The target is a YlxR family protein from an Actinomycetota bacterium.

Target sequence: MLKKEPIRTCVGCRQKKPKTKLVRIVKEHKEVIIDDTGKKSGRGAYICLNEKCIEQALRSDSLSRALKCTFDEKTLAAELLKKAGHKNDQTSQGNG

Starting nanobody, numbered sequentially along the chain: EVQLVESGGGLVQAGGSLRLSCVASGITNFKSAMAWYRQPPGNERDWVATILRSFTLYADSVKGRFTVSRDNAKNTLYLQMNSLEPEDTATYYCWDHRRNIWGQGTLVTVSS

Predicted complex (target, then binder):
């Protein structure tokens, strides 16, 4: 069997998925940011880009635990929700 | 077709209160995430508050003064704004996460 895509675990639903199906969050110095490129240095955490997984991560502080730091989880969650809304506009749910 | 219409904006003195409404038409599931953003004159839209199924989230600048809520039976999102400051002057927009749509905005002006 040929080599498959790297697999990561979503911190929200805890399911294993191909890395390309998840959004990477990294701690860069003292900031926690969304890594759109996948190329930023450091330990990353991964999450499905949907409301349910984002809400679950907030409920259980999963991003703070995975990144081993305290940060503004609420502002990051709002950014993720906005990004997920843009993705919904481009998929089967939206008219366009 | 889903549309969002904000209302309740106006001129208010500092220290005053306003309640904004956002009526959603054509929505079949109003329980998904919704948010308020604001755009001060000459600036970008800034996040204000988000309501999820189990959480409400607030920007630090409005925490303790603003309360987001919704009435699912009326398909309406609310923003209660208390202790208003001149820095709260902006056009306030309602946003629906599921469909990535915005309302037309309602202007709030806070005078000193």
């Amino acid at each position: 069997m040929l080599k498959k895509e790297p697999i990561r675990t979503c911190v929200g639903c805890r399911q294993k998925k191909p890395k390309t199906k998840l959004v990477r969050i990294v701690k860069e110095h003292k900031e926690v940011i969304i890594d759109d490129t996948g190329k930023k240095s450091g330990r990353g955490a991964y999450i499905c880009l949907n409301e349910k997984c984002i809400e679950q991560a907030l409920r259980s502080d999963s991003l703070s635990r995975a990144l081993k730091c305290t940060f503004d989880e609420k502002t990051l969650a709002a950014e993720l929700l906005k990004k997920a809304g843009h993705k919904n506009d481009q998929t089967s749910q939206g008219n366009g | 077709e889903v549309q969002l219409v904000e209302s309740g904006g106006g001129l208010v003195q500092a220290g005053g209160s306003l309640r904004l409404s956002c009526v959603a038409s054509g929505i079949t599931n109003f329980k998904s995430a919704m948010a308020w953003y604001r755009q001060p004159p000459g600036n970008e839209r800034d996040w204000v508050a988000t309501i999820l199924r189990s959480f409400t989230l607030y920007a630090d600048s409005v925490k303790g003064r603003f309360t987001v809520s919704r009435d699912n039976a009326k398909n309406t999102l609310y923003l209660q704004m208390n202790s208003l400051e001149p820095e709260d002057t902006a056009t306030y927009y309602c946003w629906d996460h599921r469909r990535n749509i915005w309302g037309q905005g309602t202007l709030v002006t806070v005078s000193s």

Every structure and every effect on binding described here is a computational prediction rather than a measurement.

## Variant 1: L52N, N100T

In this binder, L52N with N100T is predicted to reduce binding sharply. In the parent sequence, Leu52 of CDR2 rests against the target's Glu51, Glu55 and Leu81, while Asn100 of CDR3 meets target Gly85 and Asp89. The variant has no reliable placement, so its contacts are unknown. Polar asparagine may be a poor substitute for leucine's nonpolar surface.

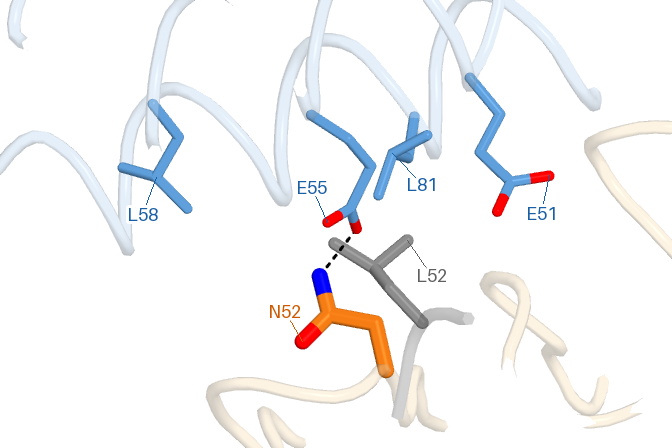
L52N near target Glu51, Glu55, Leu58 and Leu81, with the old side chain gray, the new one orange and target residues blue. These views use one predicted model apiece and draw its polar contacts as dashes; the text follows the consensus of the predictions, so the two can differ.

## Variant 2: F55T, R99Y

In terms of predicted binding, F55T with R99Y is neither a gain nor a loss, and the parent sequence stays. In CDR2, Phe55 covers the target's Glu55, Leu58 and Arg59. Thr55 reaches only Glu55 but hydrogen-bonds to it, plausibly an even trade. In CDR3, Arg99 only grazes target Asp89, and Tyr99 makes no lasting contact.

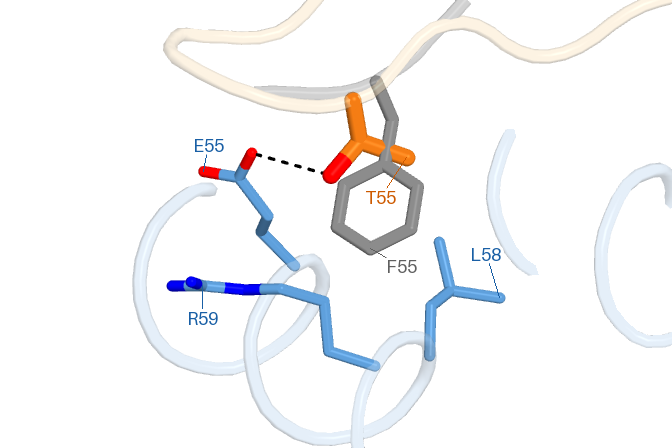
F55T beside target Glu55, Leu58 and Arg59.

## Variant 3: K31R, R98L

In the K31R/R98L variant, the modelled bond with the target is about as strong as in the parent sequence, which is kept. Lysine and arginine at CDR1 position 31 both just brush target Glu51. Leucine at CDR3 position 98 gives up a marginal contact with target Asn88. Such peripheral side chains apparently contribute little.

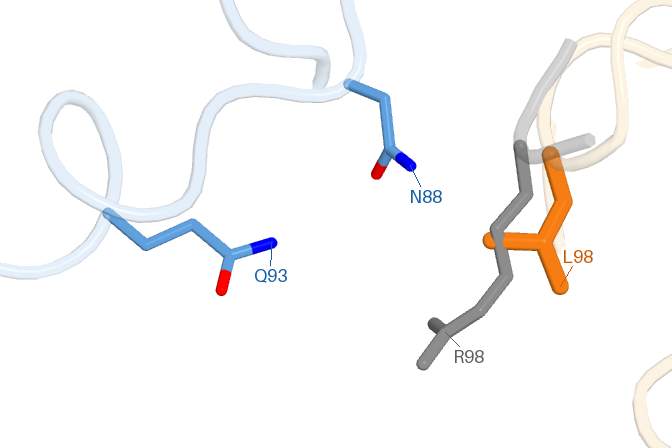
R98L beside target Asn88 and Gln93.

## Variant 4: K31F, S54D

For K31F with S54D, the computed verdict is a badly impaired binder. Phe31 has no stable contact. In CDR2, Ser54 hydrogen-bonds to target Glu55, and Asp54 replaces that bonding with a neighboring negative charge. Repulsion may outweigh the new salt bridges, from Asp54 to target Arg59 and from binder Arg53 to Glu55.

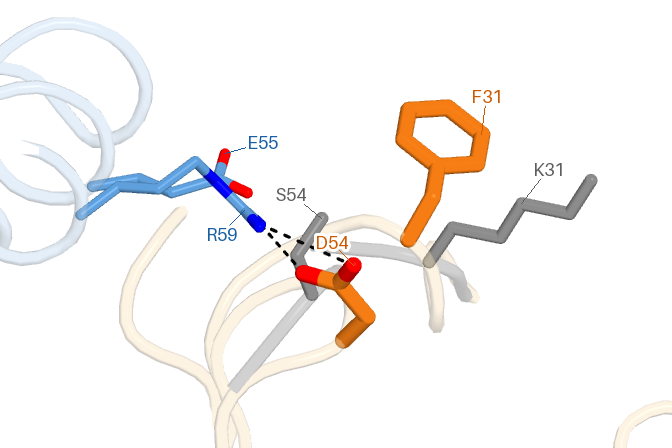
S54D and K31F, shown with target Glu55 and Arg59.

## Variant 5: H97L, R98K, R99Y

With H97L, R98K and R99Y, predicted target engagement improves, and this variant becomes the parent sequence. In CDR3, His97 contacts the target's Leu81 and Ala84 and hydrogen-bonds to the Leu81 backbone. Leu97 loses that bond but offers Leu81 a nonpolar partner. Both Leu97 and Lys98 form backbone hydrogen bonds to target Asn88, suggesting a better seated loop. Tyr99 stays clear of the target. No single mutation can be credited.

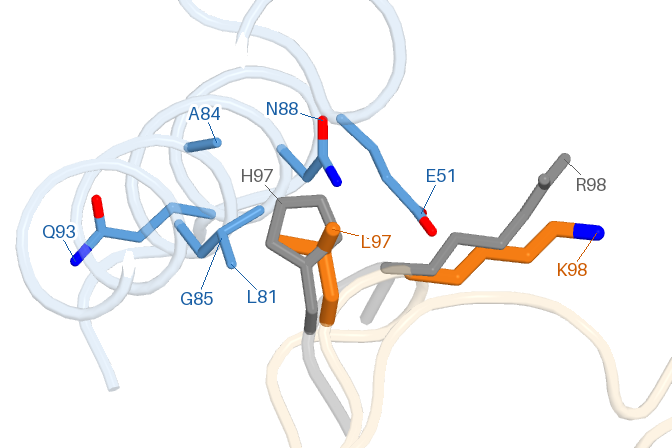
H97L and R98K near target Glu51, Leu81, Ala84, Gly85, Asn88 and Gln93.

## Variant 6: S54D, W95G

After S54D and W95G, the predicted affinity is much lower. Binder Ser54 had hydrogen-bonded to the target's Glu55 and Arg59. Asp54 pairs with Arg59 but again puts like charges together at Glu55. Glycine removes the CDR3 Trp95 ring that lay against target Leu81 and Lys82. The binder shifts, and its Leu97 loses the bond to target Asn88.

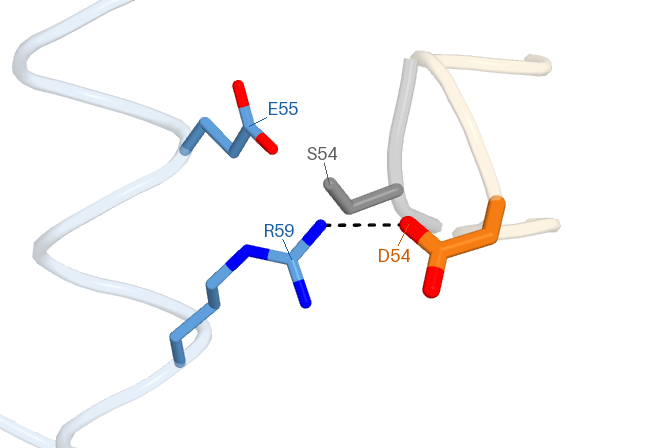
S54D beside target Glu55 and Arg59.

## Variant 7: R53I, L57S

In this binder, R53I with L57S is expected to weaken binding greatly. In the parent's CDR2, Arg53 skims the target's Glu51 and Glu55, and Leu57 sits on target Leu58. No convincing complex emerges for the variant. Losing a positive charge near two glutamates could be costly, as could losing a hydrophobic contact.

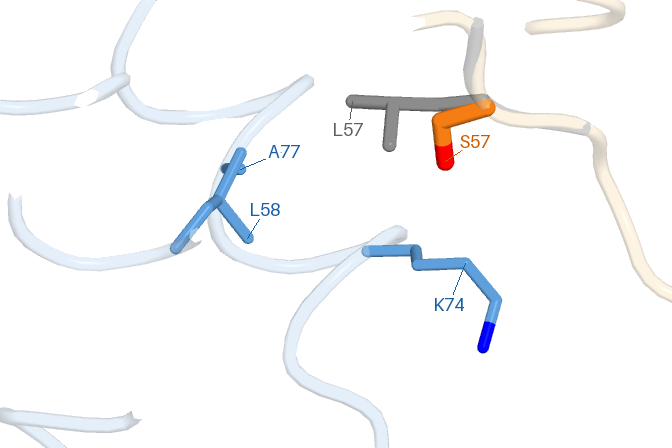
L57S overlaid on the parent's pose, near target Leu58, Lys74 and Ala77.

## Variant 8: S54G, L97Q, K98R

Together, S54G, L97Q and K98R are a step backward in predicted binding. Binder Gly54 lacks serine's hydroxyl and loses the hydrogen bonds to target Glu55 and Arg59. Gln97 touches the target's Glu51, Leu81, Ala84 and Gly85 but drops the backbone bond to Asn88, which Arg98 retains. The wider contact seems not to repay the lost hydrogen bonds.

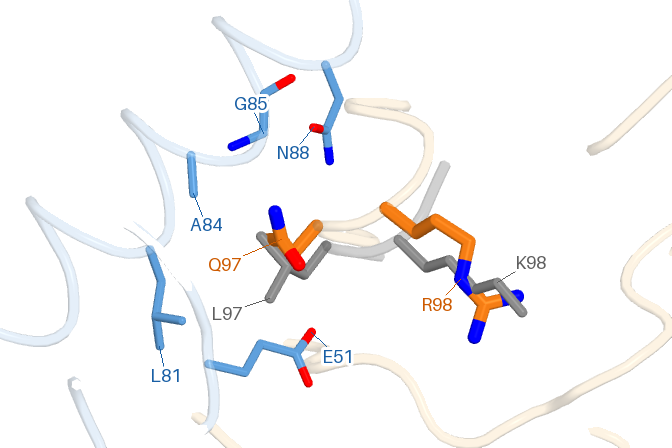
L97Q and K98R near target Glu51, Leu81, Ala84, Gly85 and Asn88.

## Variant 9: S32W, T50H, W95P

In the S32W/T50H/W95P variant, the modelled interaction is far weaker than in the parent sequence. Binder Ser32 (CDR1) and Thr50 (CDR2) had little contact. Trp32 now reaches target Lys52, and His50 hydrogen-bonds to target Glu51 and meets Leu81. However, Pro95 abandons the target's Leu81 and Lys82, and the pose moves. Binder Ala33 loses its backbone bond to Glu51, and framework Trp47 leaves target Lys74 and Thr75. The new contacts appear to come at the expense of established ones.

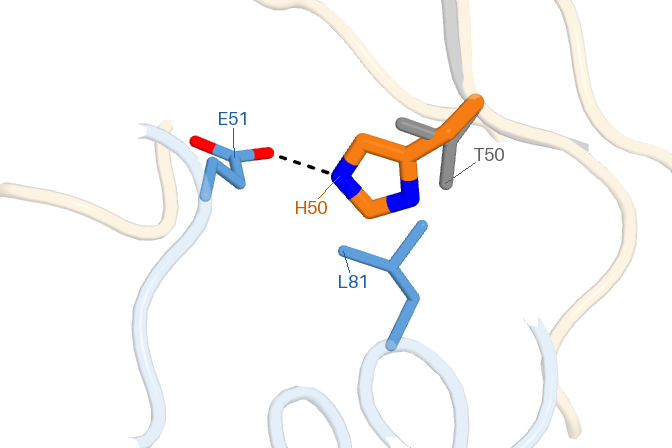
T50H near target Glu51 and Leu81, with the parent overlaid on the variant's pose.

## Variant 10: S32D, L52G

The prediction for S32D with L52G is a severely impaired binder. Asp32 brings a negative charge close to target Glu51. Gly52 keeps only a trace of leucine's contact with the target's Glu51, Glu55 and Leu81. Nearby, binder Ser54 loses its backbone bond to Glu55, and Phe55 leaves target Leu58 and Arg59, suggesting that Leu52 helps hold CDR2 in place.

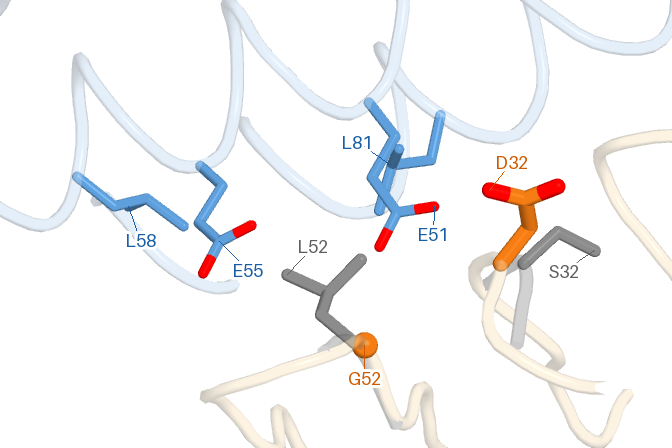
L52G and S32D near target Glu51, Glu55, Leu58 and Leu81.

## Variant 11: S54Q, W95I, N100Y

With S54Q, W95I and N100Y, computed target engagement falls steeply. The mutations alter three of the binder's contacts at once: Ser54 with target Glu55 and Arg59, Trp95 with target Leu81 and Lys82, and Asn100 with target Gly85 and Asp89. The variant cannot be placed with confidence, so the cause is unresolved.

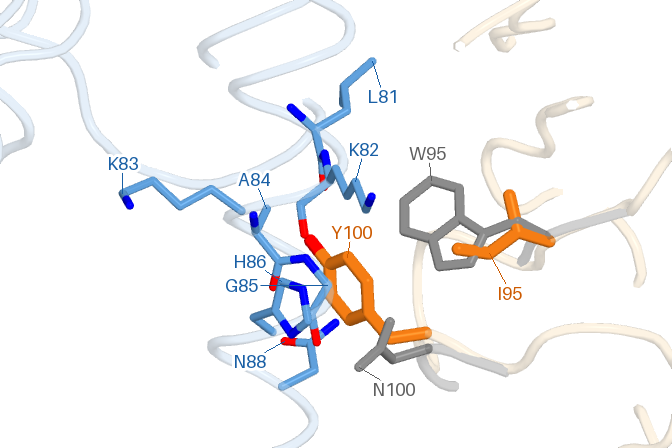
N100Y and W95I overlaid on the parent's pose, along target Leu81 through His86 and Asn88.

## Variant 12: S32L, F55Y, W95F

After S32L, F55Y and W95F, the expected affinity is far lower. Leucine enlarges a binder residue that only grazed target Glu51, and tyrosine adds a hydroxyl to the ring facing target Glu55, Leu58 and Arg59. Phenylalanine shrinks the ring on target Leu81 and Lys82. With no dependable pose, contacts cannot explain the result, although every variant replacing Trp95 has fared badly.

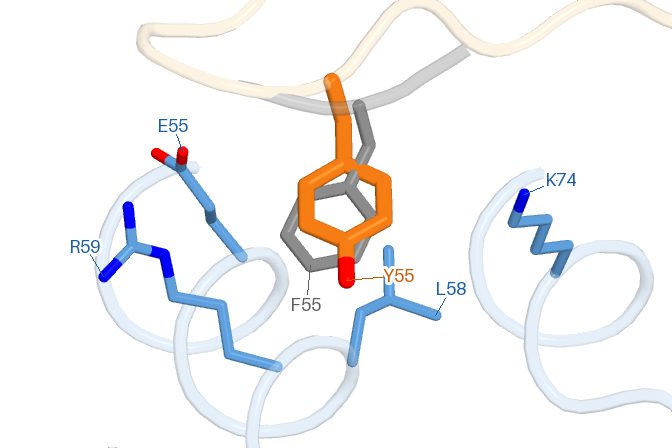
F55Y near target Glu55, Leu58, Arg59 and Lys74.

## Variant 13: F55T, L57F

In this binder, F55T with L57F is predicted to boost binding, and the variant becomes the parent sequence. Thr55 gives up phenylalanine's contact with target Leu58 but hydrogen-bonds to target Glu55 and Arg59. Where Leu57 touched only Leu58, Phe57 spans the target's Leu58, Lys74 and Ala77. Binder Leu52 also reaches target Ile54, and Arg53 settles against target Glu51 and Lys52.

The mutations look complementary, with a polar group facing the charges and a ring covering the nonpolar patch. F55T was part of a neutral pair earlier, which hints that Phe57 matters, but L57F is never tested alone.

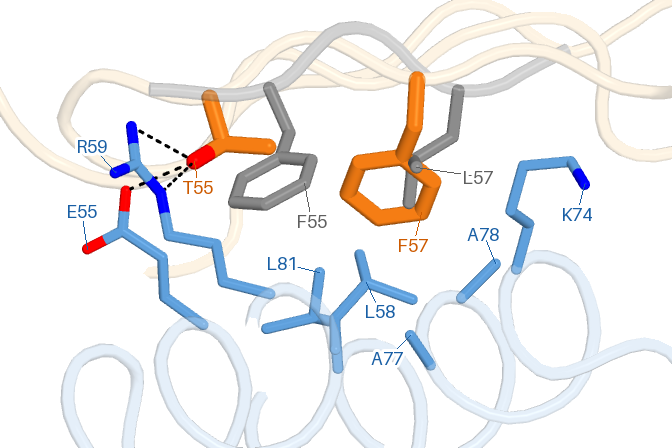
F55T and L57F near target Glu55, Leu58, Arg59, Lys74, Ala77, Ala78 and Leu81.

## Variant 14: T50I, F57N, L97I

In terms of predicted binding, T50I, F57N and L97I together are a long step backward, and no trustworthy pose is found. Binder Thr50 had only brushed target Leu81. Asparagine removes the ring from the target's Leu58 patch, while isoleucine moves the branch point of Leu97, which met target Glu51, Leu81 and Ala84. Either loss of fit could contribute.

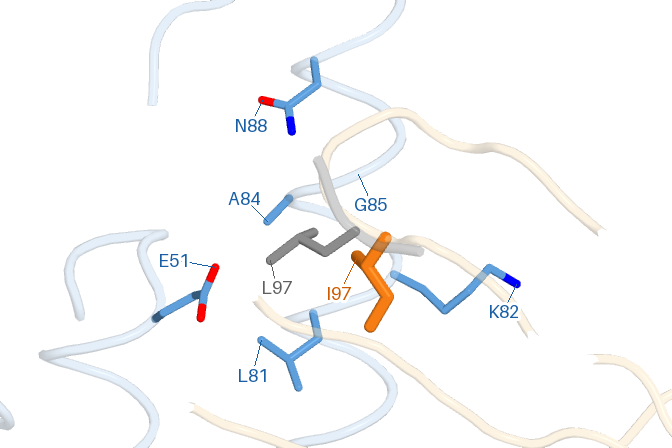
L97I overlaid on the parent's pose, near target Glu51, Leu81, Lys82, Ala84, Gly85 and Asn88.

## Variant 15: T50V, L52Q

In the T50V/L52Q variant, the computed bond with the target is much weaker, and the placement is uncertain. Valine keeps threonine's shape at a position with little contact. Glutamine puts a polar amide where Leu52 nestled among the target's Glu51, Ile54, Glu55 and Leu81. That makes L52Q the likelier cause, consistent with the asparagine and glycine variants.

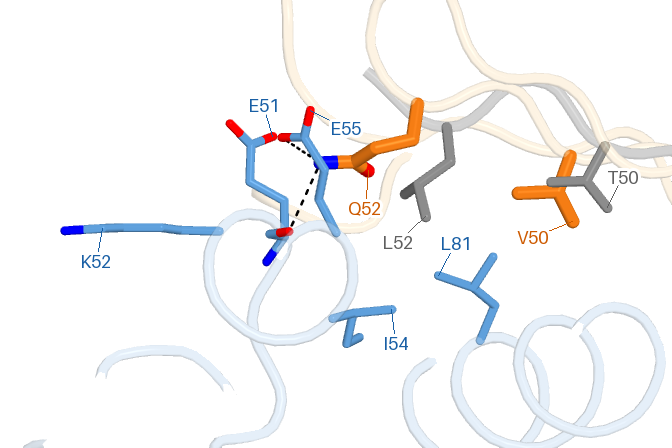
L52Q and T50V near target Glu51, Lys52, Ile54, Glu55 and Leu81.

## Variant 16: R53K, F57Y, N100S

For R53K, F57Y and N100S, the modelled verdict is a heavily impaired binder with no settled pose. In the parent sequence, Arg53 forms a salt bridge with target Glu55, Phe57 covers the target's Leu58 patch, and Asn100 hydrogen-bonds to target Asp89. All three mutations are conservative, so these sites may depend on exact shape, though which one matters is unclear.

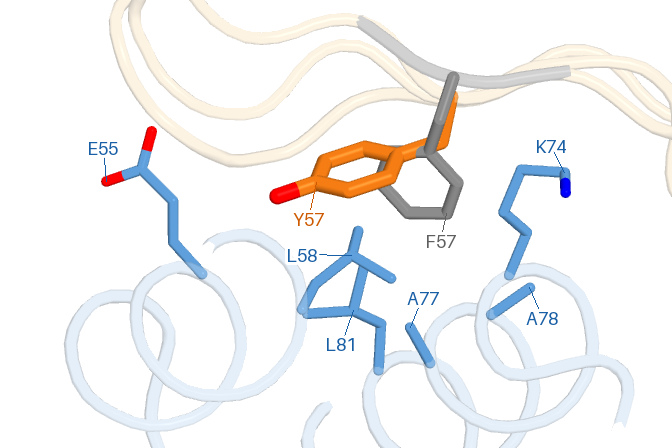
F57Y overlaid on the parent's pose, near target Glu55, Leu58, Lys74, Ala77, Ala78 and Leu81.

## Variant 17: F57E, N100Y

With F57E and N100Y, predicted target engagement is greatly reduced, and no credible complex forms. Glutamate might seem suited to target Lys74, but it would bring a charge to the nonpolar Leu58 and Ala77 that Phe57 covered. Tyrosine may also be a poor fit where binder Asn100 met target Gly85 and Asp89.

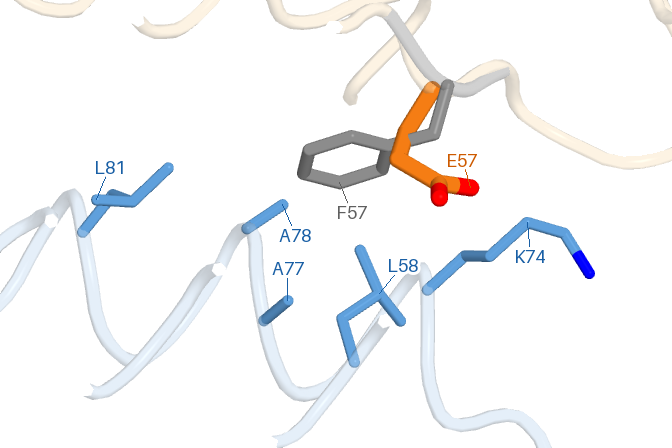
F57E overlaid on the parent's pose, near target Leu58, Lys74, Ala77, Ala78 and Leu81.

## Variant 18: S54Q, F57W

After S54Q and F57W, the predicted affinity is lower. Binder Trp57 keeps phenylalanine's contacts, adds target Leu81 and hydrogen-bonds to the backbone of target Lys74. Gln54, however, loses serine's bonds to target Glu55 and Arg59. Binder Leu52 also leaves target Ile54, and framework Tyr37 leaves target Lys82. These losses seem to outweigh the larger ring's gains, though tryptophan alone might be tolerated.

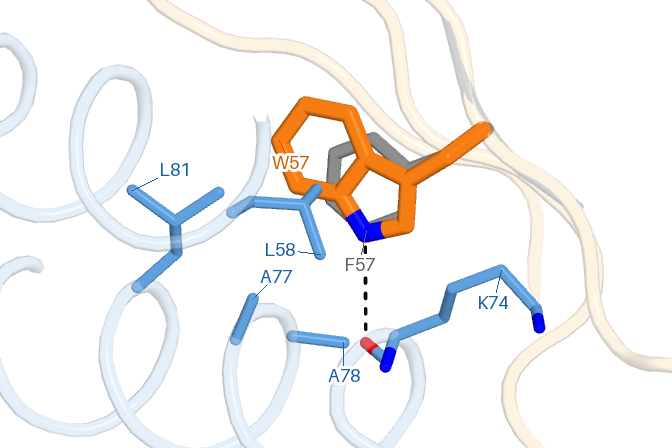
F57W near target Leu58, Lys74, Ala77, Ala78 and Leu81.

## Variant 19: L52Y, L97R, K98R

In this binder, L52Y, L97R and K98R are expected to cut binding drastically, and the pose is unresolved. Both binder leucines had rested against target Leu81, where a bulky tyrosine or a charged arginine may fit poorly. K98R is a less likely cause, since arginine there has already kept the backbone bond to target Asn88.

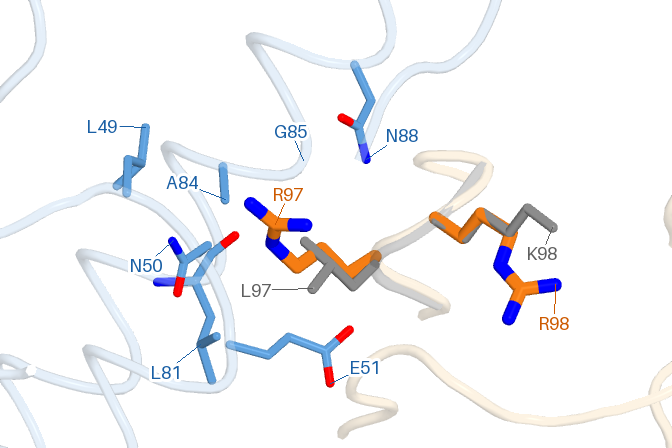
L97R and K98R overlaid on the parent's pose, near target Leu49, Asn50, Glu51, Leu81, Ala84, Gly85 and Asn88.

## What the predictions favor

The best design is variant 13, carrying F55T, L57F, H97L, R98K and R99Y. It has a confidently modelled interface and is predicted to bind far better than the starting nanobody.

Final sequence: EVQLVESGGGLVQAGGSLRLSCVASGITNFKSAMAWYRQPPGNERDWVATILRSTTFYADSVKGRFTVSRDNAKNTLYLQMNSLEPEDTATYYCWDLKYNIWGQGTLVTVSS

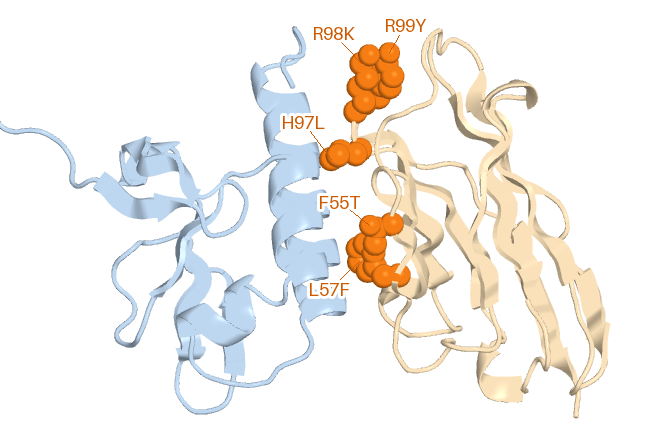
The final complex, with the target pale blue, the binder pale orange and side chains that differ from the start as orange spheres.

Because mutations come in groups, preferences at individual positions are inferences. On this mostly helical site, the predictions favor hydrophobic side chains of the right shape: binder Leu52, Trp95 and Leu97 around target Leu81, and Phe57 over target Leu58, Lys74 and Ala77. Framework Trp47 adds contact with target Lys74, Thr75 and Ala78, and Tyr37 and Trp102 with target Lys82.

At the target's charged Glu55 and Arg59, they favor small hydroxyl-bearing residues at binder positions 54 and 55, with Arg53 supplying a salt bridge to Glu55. Binder Ala33 holds target Glu51 through a backbone hydrogen bond, as positions 97 and 98 hold Asn88, while Asn100 bonds to target Asp89. The side chains at binder positions 31, 98 and 99 look more forgiving.

The predictions argue against acidic residues near the target's Glu51 and Glu55, against small polar or charged residues at binder position 57, and against replacing binder Leu52, Ser54 or Trp95. They also disfavor gaining new contacts at the cost of the hydrogen bonds and packing already in place.